The starting design is an antibody Fv with no well-defined seat on its target, the large ribosomal subunit protein uL24c from Cyanidium caldarium. Every structure and binding effect described here is predicted by computation, and none has been measured at the bench.

Target: MINVRVINKKRRIQKYKVSVKSGDTIKVISGKYKNIVAKVLRVLKYSNEIIVKGVNIKIKHIKPVRDNEMGSLKSLEFPINISKVVLLESRKKE

Starting design: VH: EVQLVESGAEVKKPGSSVKVSCKASGDTFSNYAISWVRQAPGQGLEWMGGIFTKLGYLNYAQKFQGRVTITADESTSTAYMELSSLRSEDTAVYYCARQDPKNKEFFSPGHGMGVWGQGTTVTVSS VL: QSALTQPASVSGSLGQSVTISCTGSSSDFGFNGYVSWYQQHPGKAPNLMIYDDKRASGVSNRFSGSKSGNTASLTISGLQAEDEADYYCSSLDSSNNAVFGGGTKLTVL

A model of the two together, with the target as the first chain:
């Protein structure tokens, strides 16, 4: 869970932390994916990054397990920094 | 069953406006995006804009910016598209469409439109 | 000014396979990498066939989508007469607006 503090006075104060977790709905607010609205697939706590459905998709070569097998290409969402998104809706607890 | 039902055909004069309605049923109206797509006779599909009211999303294609207004009324489960300053080139079938019911993860309007209205023919002539 | 380029027509024989291509520029195609495919019969609304890596509700497994670089492909195997229709690809552009290809008429011989 990654938190961002909100600065809320005429002189700067620290921003409130905003928790983003898997299953939350976010909007991308900057960068080349700006305005995409999608769910968070995973949170990377130590790098302050998230993986978002349909955002930052790259091709990854999956190395073959055995010498006589072909490797494969897989399209996967790669991390983006949490500073590029805002929370729209928290996932519902079950 | 998930359905979108549009208002009836319209004949309009140049310079006037048209407002097409799109009544949704079968699912909770606020939980999905609605898009508007038009198709001129013999032409391809053209996205006009979309709305997702629960998430505060409203976006218009640049070609229609300033002439199109998309709204929604949750109490009646109805979306609206109004196109102003009509020209003969606006003669087309106007569809409303919503995201596919299986899509629970990607909510930008215009992506994966799985349920379509029957289309509203708008004819602009003098 | 179509941002996504499709062939105007393709044809194939009953029981065979055809592939319809959709090519875009990096600014109009592939910011999020997702492409959707629609089938439209004359006088009818479009019908979603493929979005991303998934078939839409009720769509036959004869329809599949793939993407490589700036080109997406819709493959239809085991062609049937009812597959004769117009097919449109769609993606999100750099402003997150949906764009459609110009459409491809599929003729089943």
């Amino acid at each position: 869970m990654i938190n961002v503090r909100v600065i809320n006075k005429k002189r700067r104060i620290q921003k409130y932390k905003v928790s983003v977790k898997s299953g939350d709905t976010i909007k991308v607010i900057s960068g080349k994916y700006k305005n995409i609205v999608a769910k968070v697939l995973r949170v990377l706590k130590y790098s302050n990054e998230i993986i978002v459905k349909g955002v930052n998709i790259k091709i990854k070569h999956i190395k073959p397990v055995r010498d006589n097998e072909m490797g494969s290409l897989k399209s996967l969402e790669f991390p983006i920094n949490i500073s590029k998104v805002v929370l729209l809706e928290s996932r519902k607890k079950e | 069953e998930v359905q979108l039902v549009e208002s009836g055909a319209e004949v309009k004069k140049p310079g006037s406006s048209v407002k097409v309605s799109c009544k949704a049923s079968g699912d909770t109206f606020s939980n999905y995006a609605i898009s508007w797509v038009r198709q001129a006779p013999g032409q391809g599909l053209e996205w006009m804009g979309g709305i997702f009211t629960k998430l505060g999303y409203l976006n218009y294609a640049q070609k229609f910016q300033g002439r199109v207004t998309i709204t929604a009324d949750e109490s009646t489960s109805t979306a609206y598209m109004e196109l102003s300053s009509l020209r003969s080139e606006d003669t087309a079938v106007y569809y409303c469409a919503r995201q596919d019911p299986k899509n629970k993860e990607f909510f930008s309007p215009g992506h994966g439109m799985g349920v379509w209205g029957q289309g509203t023919t708008v004819t602009v002539s003098s | 000014q179509s941002a996504l380029t499709q062939p105007a027509s393709v044809s194939g024989s009953l029981g065979q396979s055809v592939t319809i291509s959709c090519t875009g520029s990096s600014s109009d195609f592939g910011f999020n990498g997702y492409v959707s495919w629609y089938q439209q019969h004359p006088g009818k609304a479009p019908n979603l066939m493929i979005y991303d890596d998934k078939r839409a509700s009720g769509v036959s497994n004869r329809f599949s989508g793939s993407k490589s670089g700036n080109t997406a492909s819709l493959t239809i195997s085991g062609l049937q007469a009812e597959d004769e229709a117009d097919y449109y690809c769609s993606s999100l552009d750099s402003s997150n607006n949906a764009v459609f290809g110009g459409g491809t008429k599929l003729t089943v011989l």

Binder residues carry HC for the heavy chain or LC for the light chain, and residues without a chain label belong to the target. Numbering runs sequentially along each chain and follows no antibody scheme. Each design is built on, and compared with, the best one so far, called the template.

The first design combines HC L55F in CDR-H2 with LC F31Y/N32Y in CDR-L1. Without a settled starting pose, the old residues have no assignable contacts. The combination is computed to be favorable and becomes the template. HC F55 lies against T25, V37 and L88, a largely nonpolar patch on the target's strands that should suit an aromatic ring. LC Y31 rests on loop residues K32 and Y33 and hydrogen-bonds to the K32 backbone, while LC Y32 only grazes the surface. No single swap can take the credit.

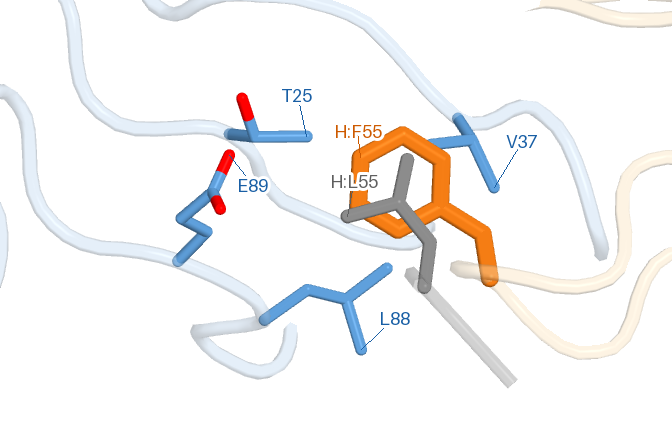
HC L55F is shown with the old side chain in gray, the new one in orange, and target residues T25, V37, L88 and E89 in blue. Here and below, any dashes link polar atoms that lie close in one sampled model; only those that persist from model to model count as bonds in the text.

Next comes HC G56D/Y57L, also in CDR-H2, where the glycine has no steady partner and the tyrosine just brushes N35. This pair is computed to be favorable and is carried forward. HC L57 settles against V37, while HC D56 makes no consistent contact. The leucine plausibly extends the hydrophobic patch beside HC F55, though an effect of the aspartate on loop shape cannot be excluded.

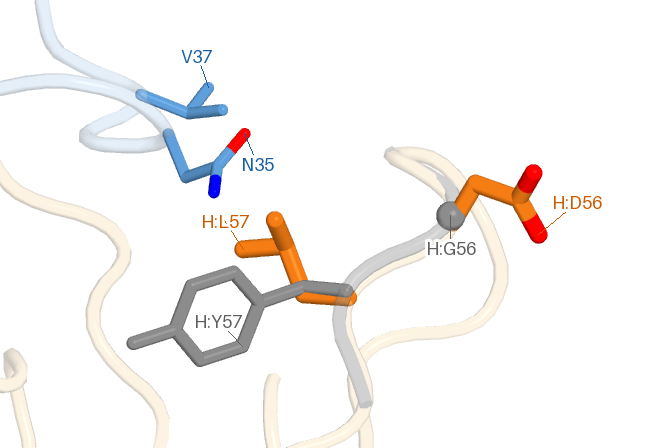
HC G56D/Y57L is shown near target N35 and V37.

HC E105D shortens an acidic side chain in CDR-H3. The glutamate shares a main-chain hydrogen bond with K39, lies against K39 and K53, and forms a salt bridge with K53. The swap is computed to be neutral, so the template stays. Aspartate keeps the backbone bond and the packing but gives up the salt bridge, which suggests that this ion pair adds little.

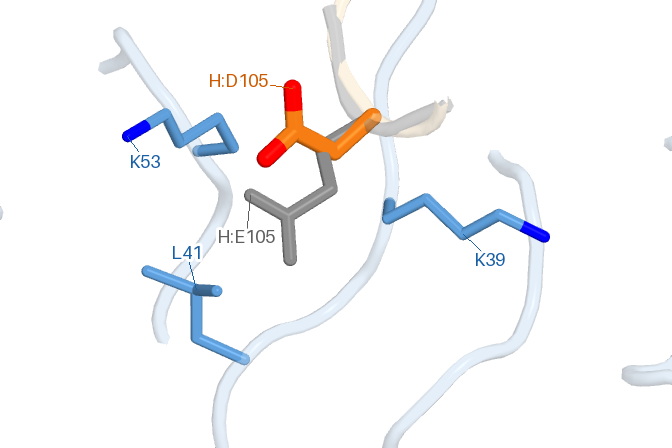
HC E105D appears with target K39, L41 and K53.

HC E105Y/F107Y changes that glutamate together with a phenylalanine that covers T25, V37, A38 and K39 and pairs its backbone with V37. The result is computed to be strongly unfavorable. No reliable pose remains, so contacts cannot show which tyrosine is responsible.

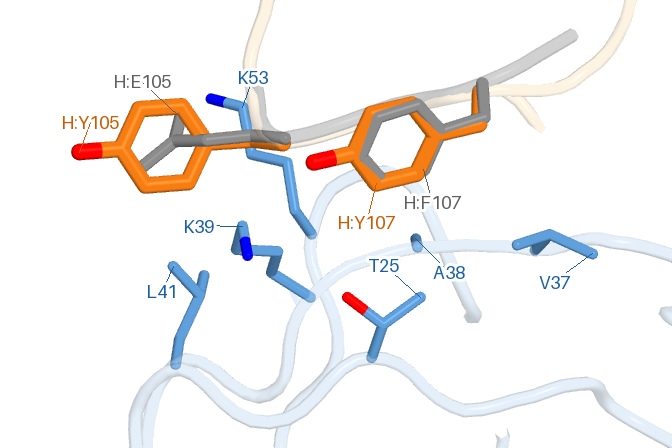
HC E105Y/F107Y is drawn with target T25, V37, A38, K39, L41 and K53.

In HC K104S/E105Y, the glutamate beside K39 and K53 is replaced along with a lysine that only skims K39. This design is computed to be unfavorable. HC S104 remains peripheral, and HC Y105 keeps the backbone bond and packing without the salt bridge. Elsewhere, LC Y34 loses I57 and HC D56 gains a salt bridge to R11. Since aspartate sheds the K53 bridge at no evident cost, tyrosine's bulk, the missing negative charge or the serine is a likelier cause.

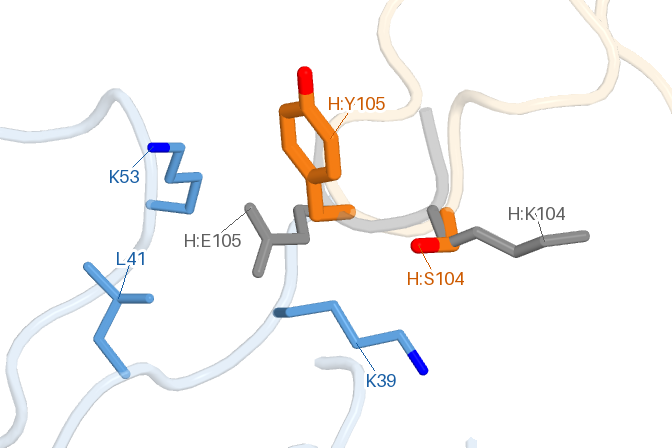
HC K104S/E105Y is shown beside target K39, L41 and K53.

The next design pairs HC F107W with LC Y34I. The phenylalanine sits over the strand patch around V37, while the CDR-L1 tyrosine touches K53, G54 and I57 and hydrogen-bonds to K53, E77 and the G54 backbone. Together the swaps are computed to be strongly unfavorable, and the pose becomes uncertain. Tryptophan may be too large, and the isoleucine side chain cannot form hydrogen bonds, but these effects are not separated.

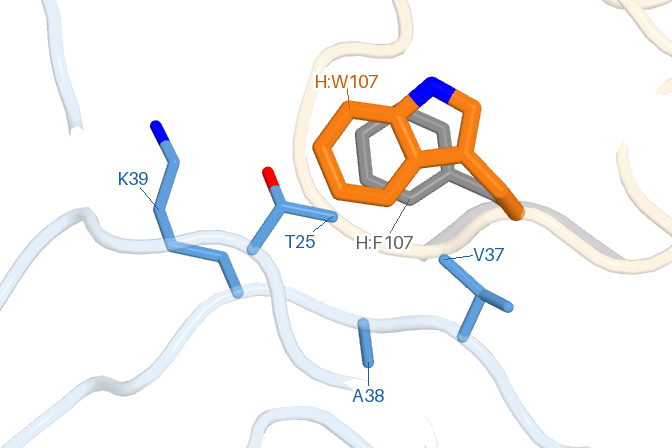
HC F107W appears with target T25, V37, A38 and K39.

HC E105D/F106G alters the glutamate at K39 and K53 and removes the neighboring ring, which nestles among I36, A38, K53 and G54. The outcome is computed to be strongly unfavorable, with no dependable pose. Because HC E105D alone is neutral, suspicion falls on the glycine, which removes nonpolar surface and probably loosens the loop.

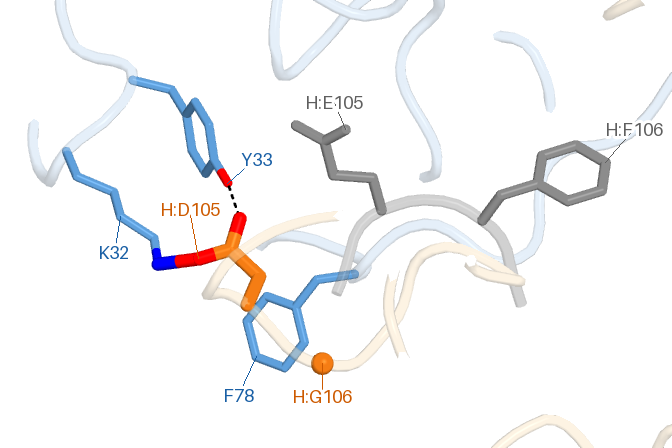
HC E105D/F106G is shown with the old binder laid onto the new pose, alongside target K32, Y33 and F78.

HC F55V with LC Y31D replaces the ring on T25, V37 and L88 and the tyrosine bonded to the K32 backbone. These swaps are computed to be unfavorable. Valine holds V37 and L88 but no longer reaches T25. LC D31 forms a salt bridge with K32 and a backbone hydrogen bond to Y33, while HC K54 loses its salt bridge to E89. The new polar contacts apparently do not repay what is lost, though either swap could dominate.

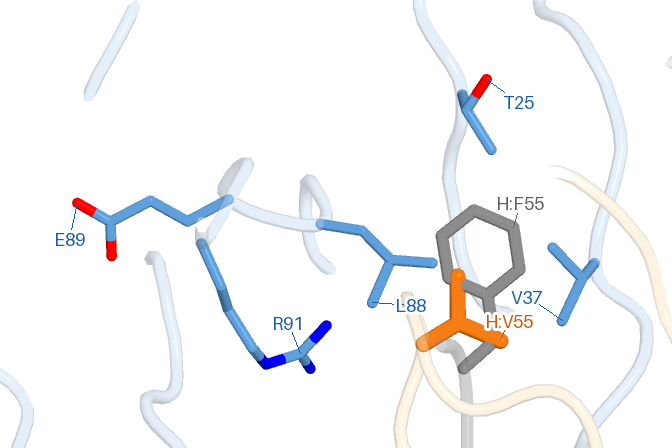
HC F55V is drawn among target T25, V37, L88, E89 and R91.

HC K104S/E105D/F106Q rewrites the stretch of CDR-H3 that runs past K39 and K53 and puts a ring against I36 and A38. It is computed to be strongly unfavorable, and the binder has no settled position. Glutamine offers more bulk than glycine but is polar, so the likely need at HC 106 is a hydrophobic face, although the serine may contribute to the loss.

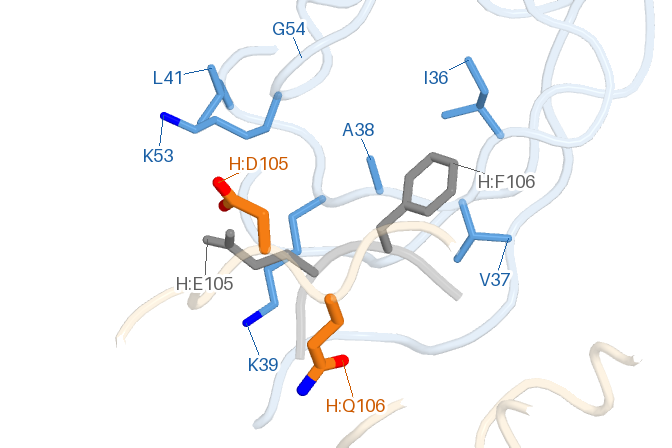
The HC E105D/F106Q swaps appear with target I36, V37, A38, K39, L41, K53 and G54.

HC K54E/K104Q/E105L reverses the charge of the CDR-H2 lysine paired with E89 and changes the CDR-H3 residues next to K39. This set is computed to be strongly unfavorable and leaves no trustworthy pose. Repulsion between HC E54 and E89 is a reasonable guess, but the other swaps could matter as much.

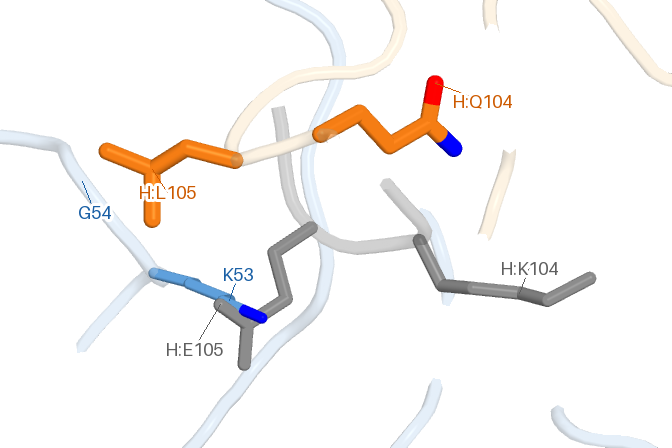
HC K104Q/E105L is shown near target K53 and G54, with the old binder laid onto the new pose.

With HC E105Y/F106L, the residues exchanged are again the glutamate at K39 and K53 and the ring at I36, A38, K53 and G54. The pair is computed to be strongly unfavorable, and no clear pose emerges. Leucine is hydrophobic but may not fill the space of a flat ring; the accompanying tyrosine prevents a clean reading.

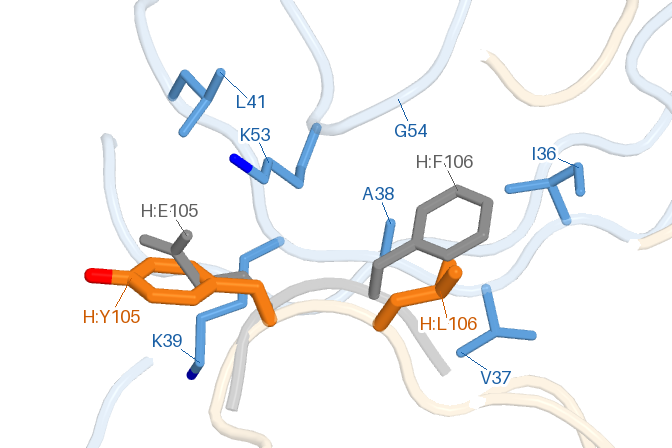
HC E105Y/F106L is drawn with target I36, V37, A38, K39, L41, K53 and G54.

LC Y34T changes only the tyrosine that leans on I57 and hydrogen-bonds to K53, G54 and E77. On its own, the swap is computed to be unfavorable, and the pose is no longer well defined. Threonine retains a hydroxyl, but presumably lacks the ring's reach and packing surface.

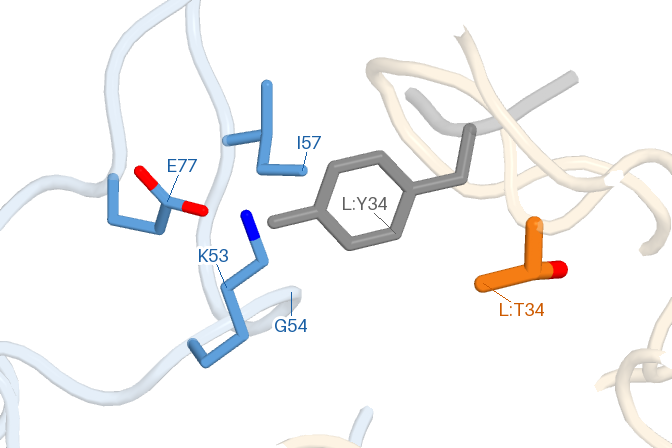
LC Y34T appears beside target K53, G54, I57 and E77.

LC Y32N restores the starting asparagine in place of a tyrosine that, in the template, rests on Y33 and I36. The swap is computed to be favorable, and this design becomes the template. LC N32 hydrogen-bonds to the G54 backbone and LC Y31 picks up I36, although LC Y34 no longer lies against K53. A small polar residue seems to fit better between the flanking tyrosines, which suggests that the first design owes its gain to its other swaps.

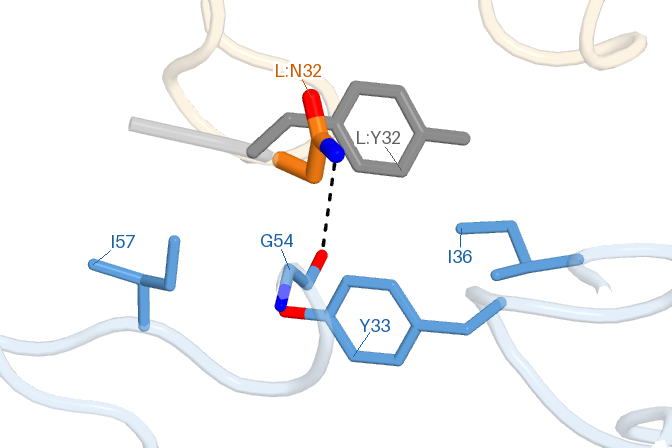
LC Y32N is shown with target Y33, I36, G54 and I57.

HC E105D is now made on this template, where the glutamate still touches K39 and K53 but forms no salt bridge. The effect is computed to be neutral, and the glutamate is retained. Aspartate preserves the packing and the main-chain bond to K39, so either acid appears to serve. Elsewhere, CDR-H2 gains contact with R11 as LC Y31 lets go of K32.

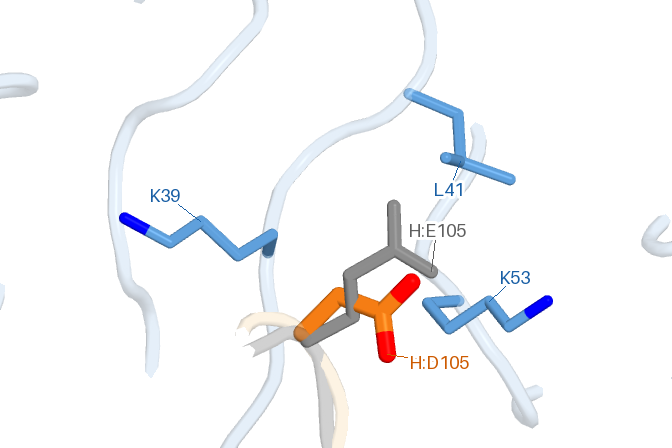
HC E105D is drawn against target K39, L41 and K53.

HC T53P/E105Y replaces a CDR-H2 threonine with no steady target contact and the same glutamate at K39 and K53. This design is computed to be strongly unfavorable. The proline finds no partner and HC Y105 keeps the glutamate's contacts, but LC N32 loses its bond to G54 and LC Y31 leaves I36. These shifts hardly explain so large a drop; proline may distort CDR-H2, adding to any cost of the tyrosine.

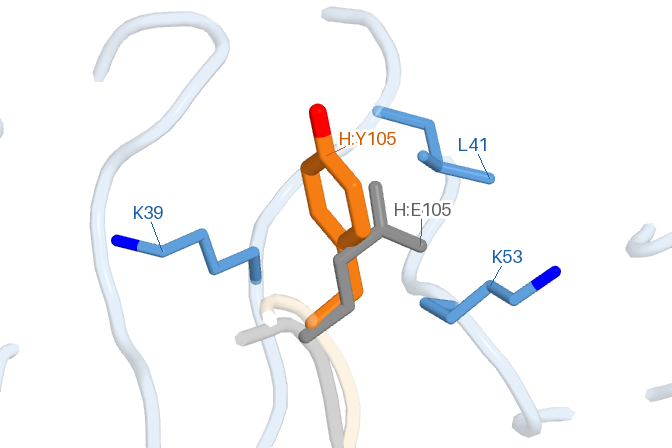
HC E105Y appears near target K39, L41 and K53.

HC F107Y adds a hydroxyl to the ring covering T25, V37, A38 and K39. The swap is computed to be unfavorable. Tyrosine keeps the backbone bond to V37 but loses A38, and the contacts of LC Y31 with I36 and LC N32 with G54 also disappear. This largely nonpolar site probably has little room for an extra polar group, consistent with the earlier designs carrying tyrosine or tryptophan here.

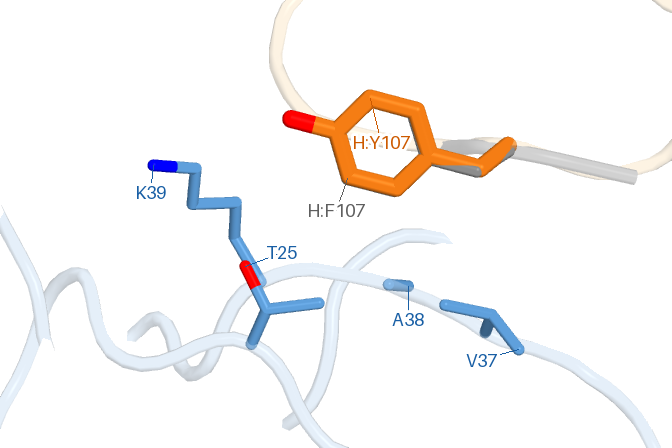
HC F107Y is shown with target T25, V37, A38 and K39.

The best design of the series is therefore the template produced by LC Y32N, which differs from the start by HC L55F/G56D/Y57L and LC F31Y. It is computed to be far more favorable than the start, with moderate confidence in the predicted interface.

Final design: VH: EVQLVESGAEVKKPGSSVKVSCKASGDTFSNYAISWVRQAPGQGLEWMGGIFTKFDLLNYAQKFQGRVTITADESTSTAYMELSSLRSEDTAVYYCARQDPKNKEFFSPGHGMGVWGQGTTVTVSS VL: QSALTQPASVSGSLGQSVTISCTGSSSDFGYNGYVSWYQQHPGKAPNLMIYDDKRASGVSNRFSGSKSGNTASLTISGLQAEDEADYYCSSLDSSNNAVFGGGTKLTVL

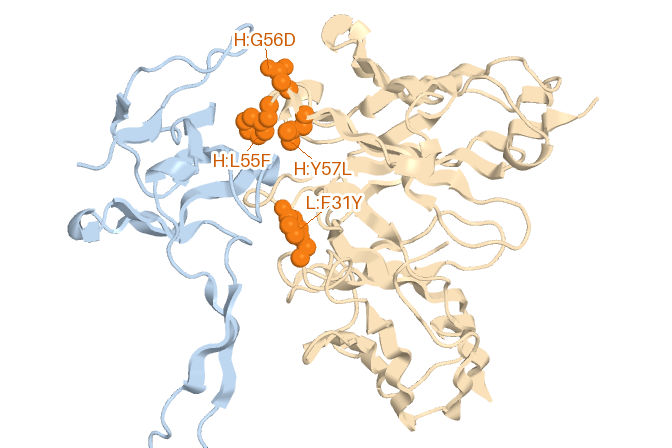
The whole final complex shows the target in pale blue and the binder in pale orange, with side chains that differ from the start as orange spheres.

Against this target, the predictions favor a CDR-H3 that pairs its backbone with the strand at V37 and K39 and presents phenylalanines at HC 106 and HC 107. Beside them, HC 105 accepts glutamate or aspartate, and its salt bridge to K53 appears dispensable. In CDR-H2, the favored arrangement has an aromatic HC F55 over T25, V37 and L88, an aliphatic HC L57 on V37, and a positive HC K54 facing E89. In CDR-L1, it has tyrosines at LC 31 and LC 34, which both pack and hydrogen-bond, around a small polar LC N32 that reaches the G54 backbone.

Single swaps argue against tyrosine at HC 107 or LC 32 and against threonine at LC 34. With less certainty, because the swaps come in combinations, the predictions also disfavor removing the rings at HC 55, HC 106 or LC 31, enlarging HC 107 to tryptophan, placing tyrosine or leucine at HC 105, reversing the charge at HC 54, and putting proline at HC 53.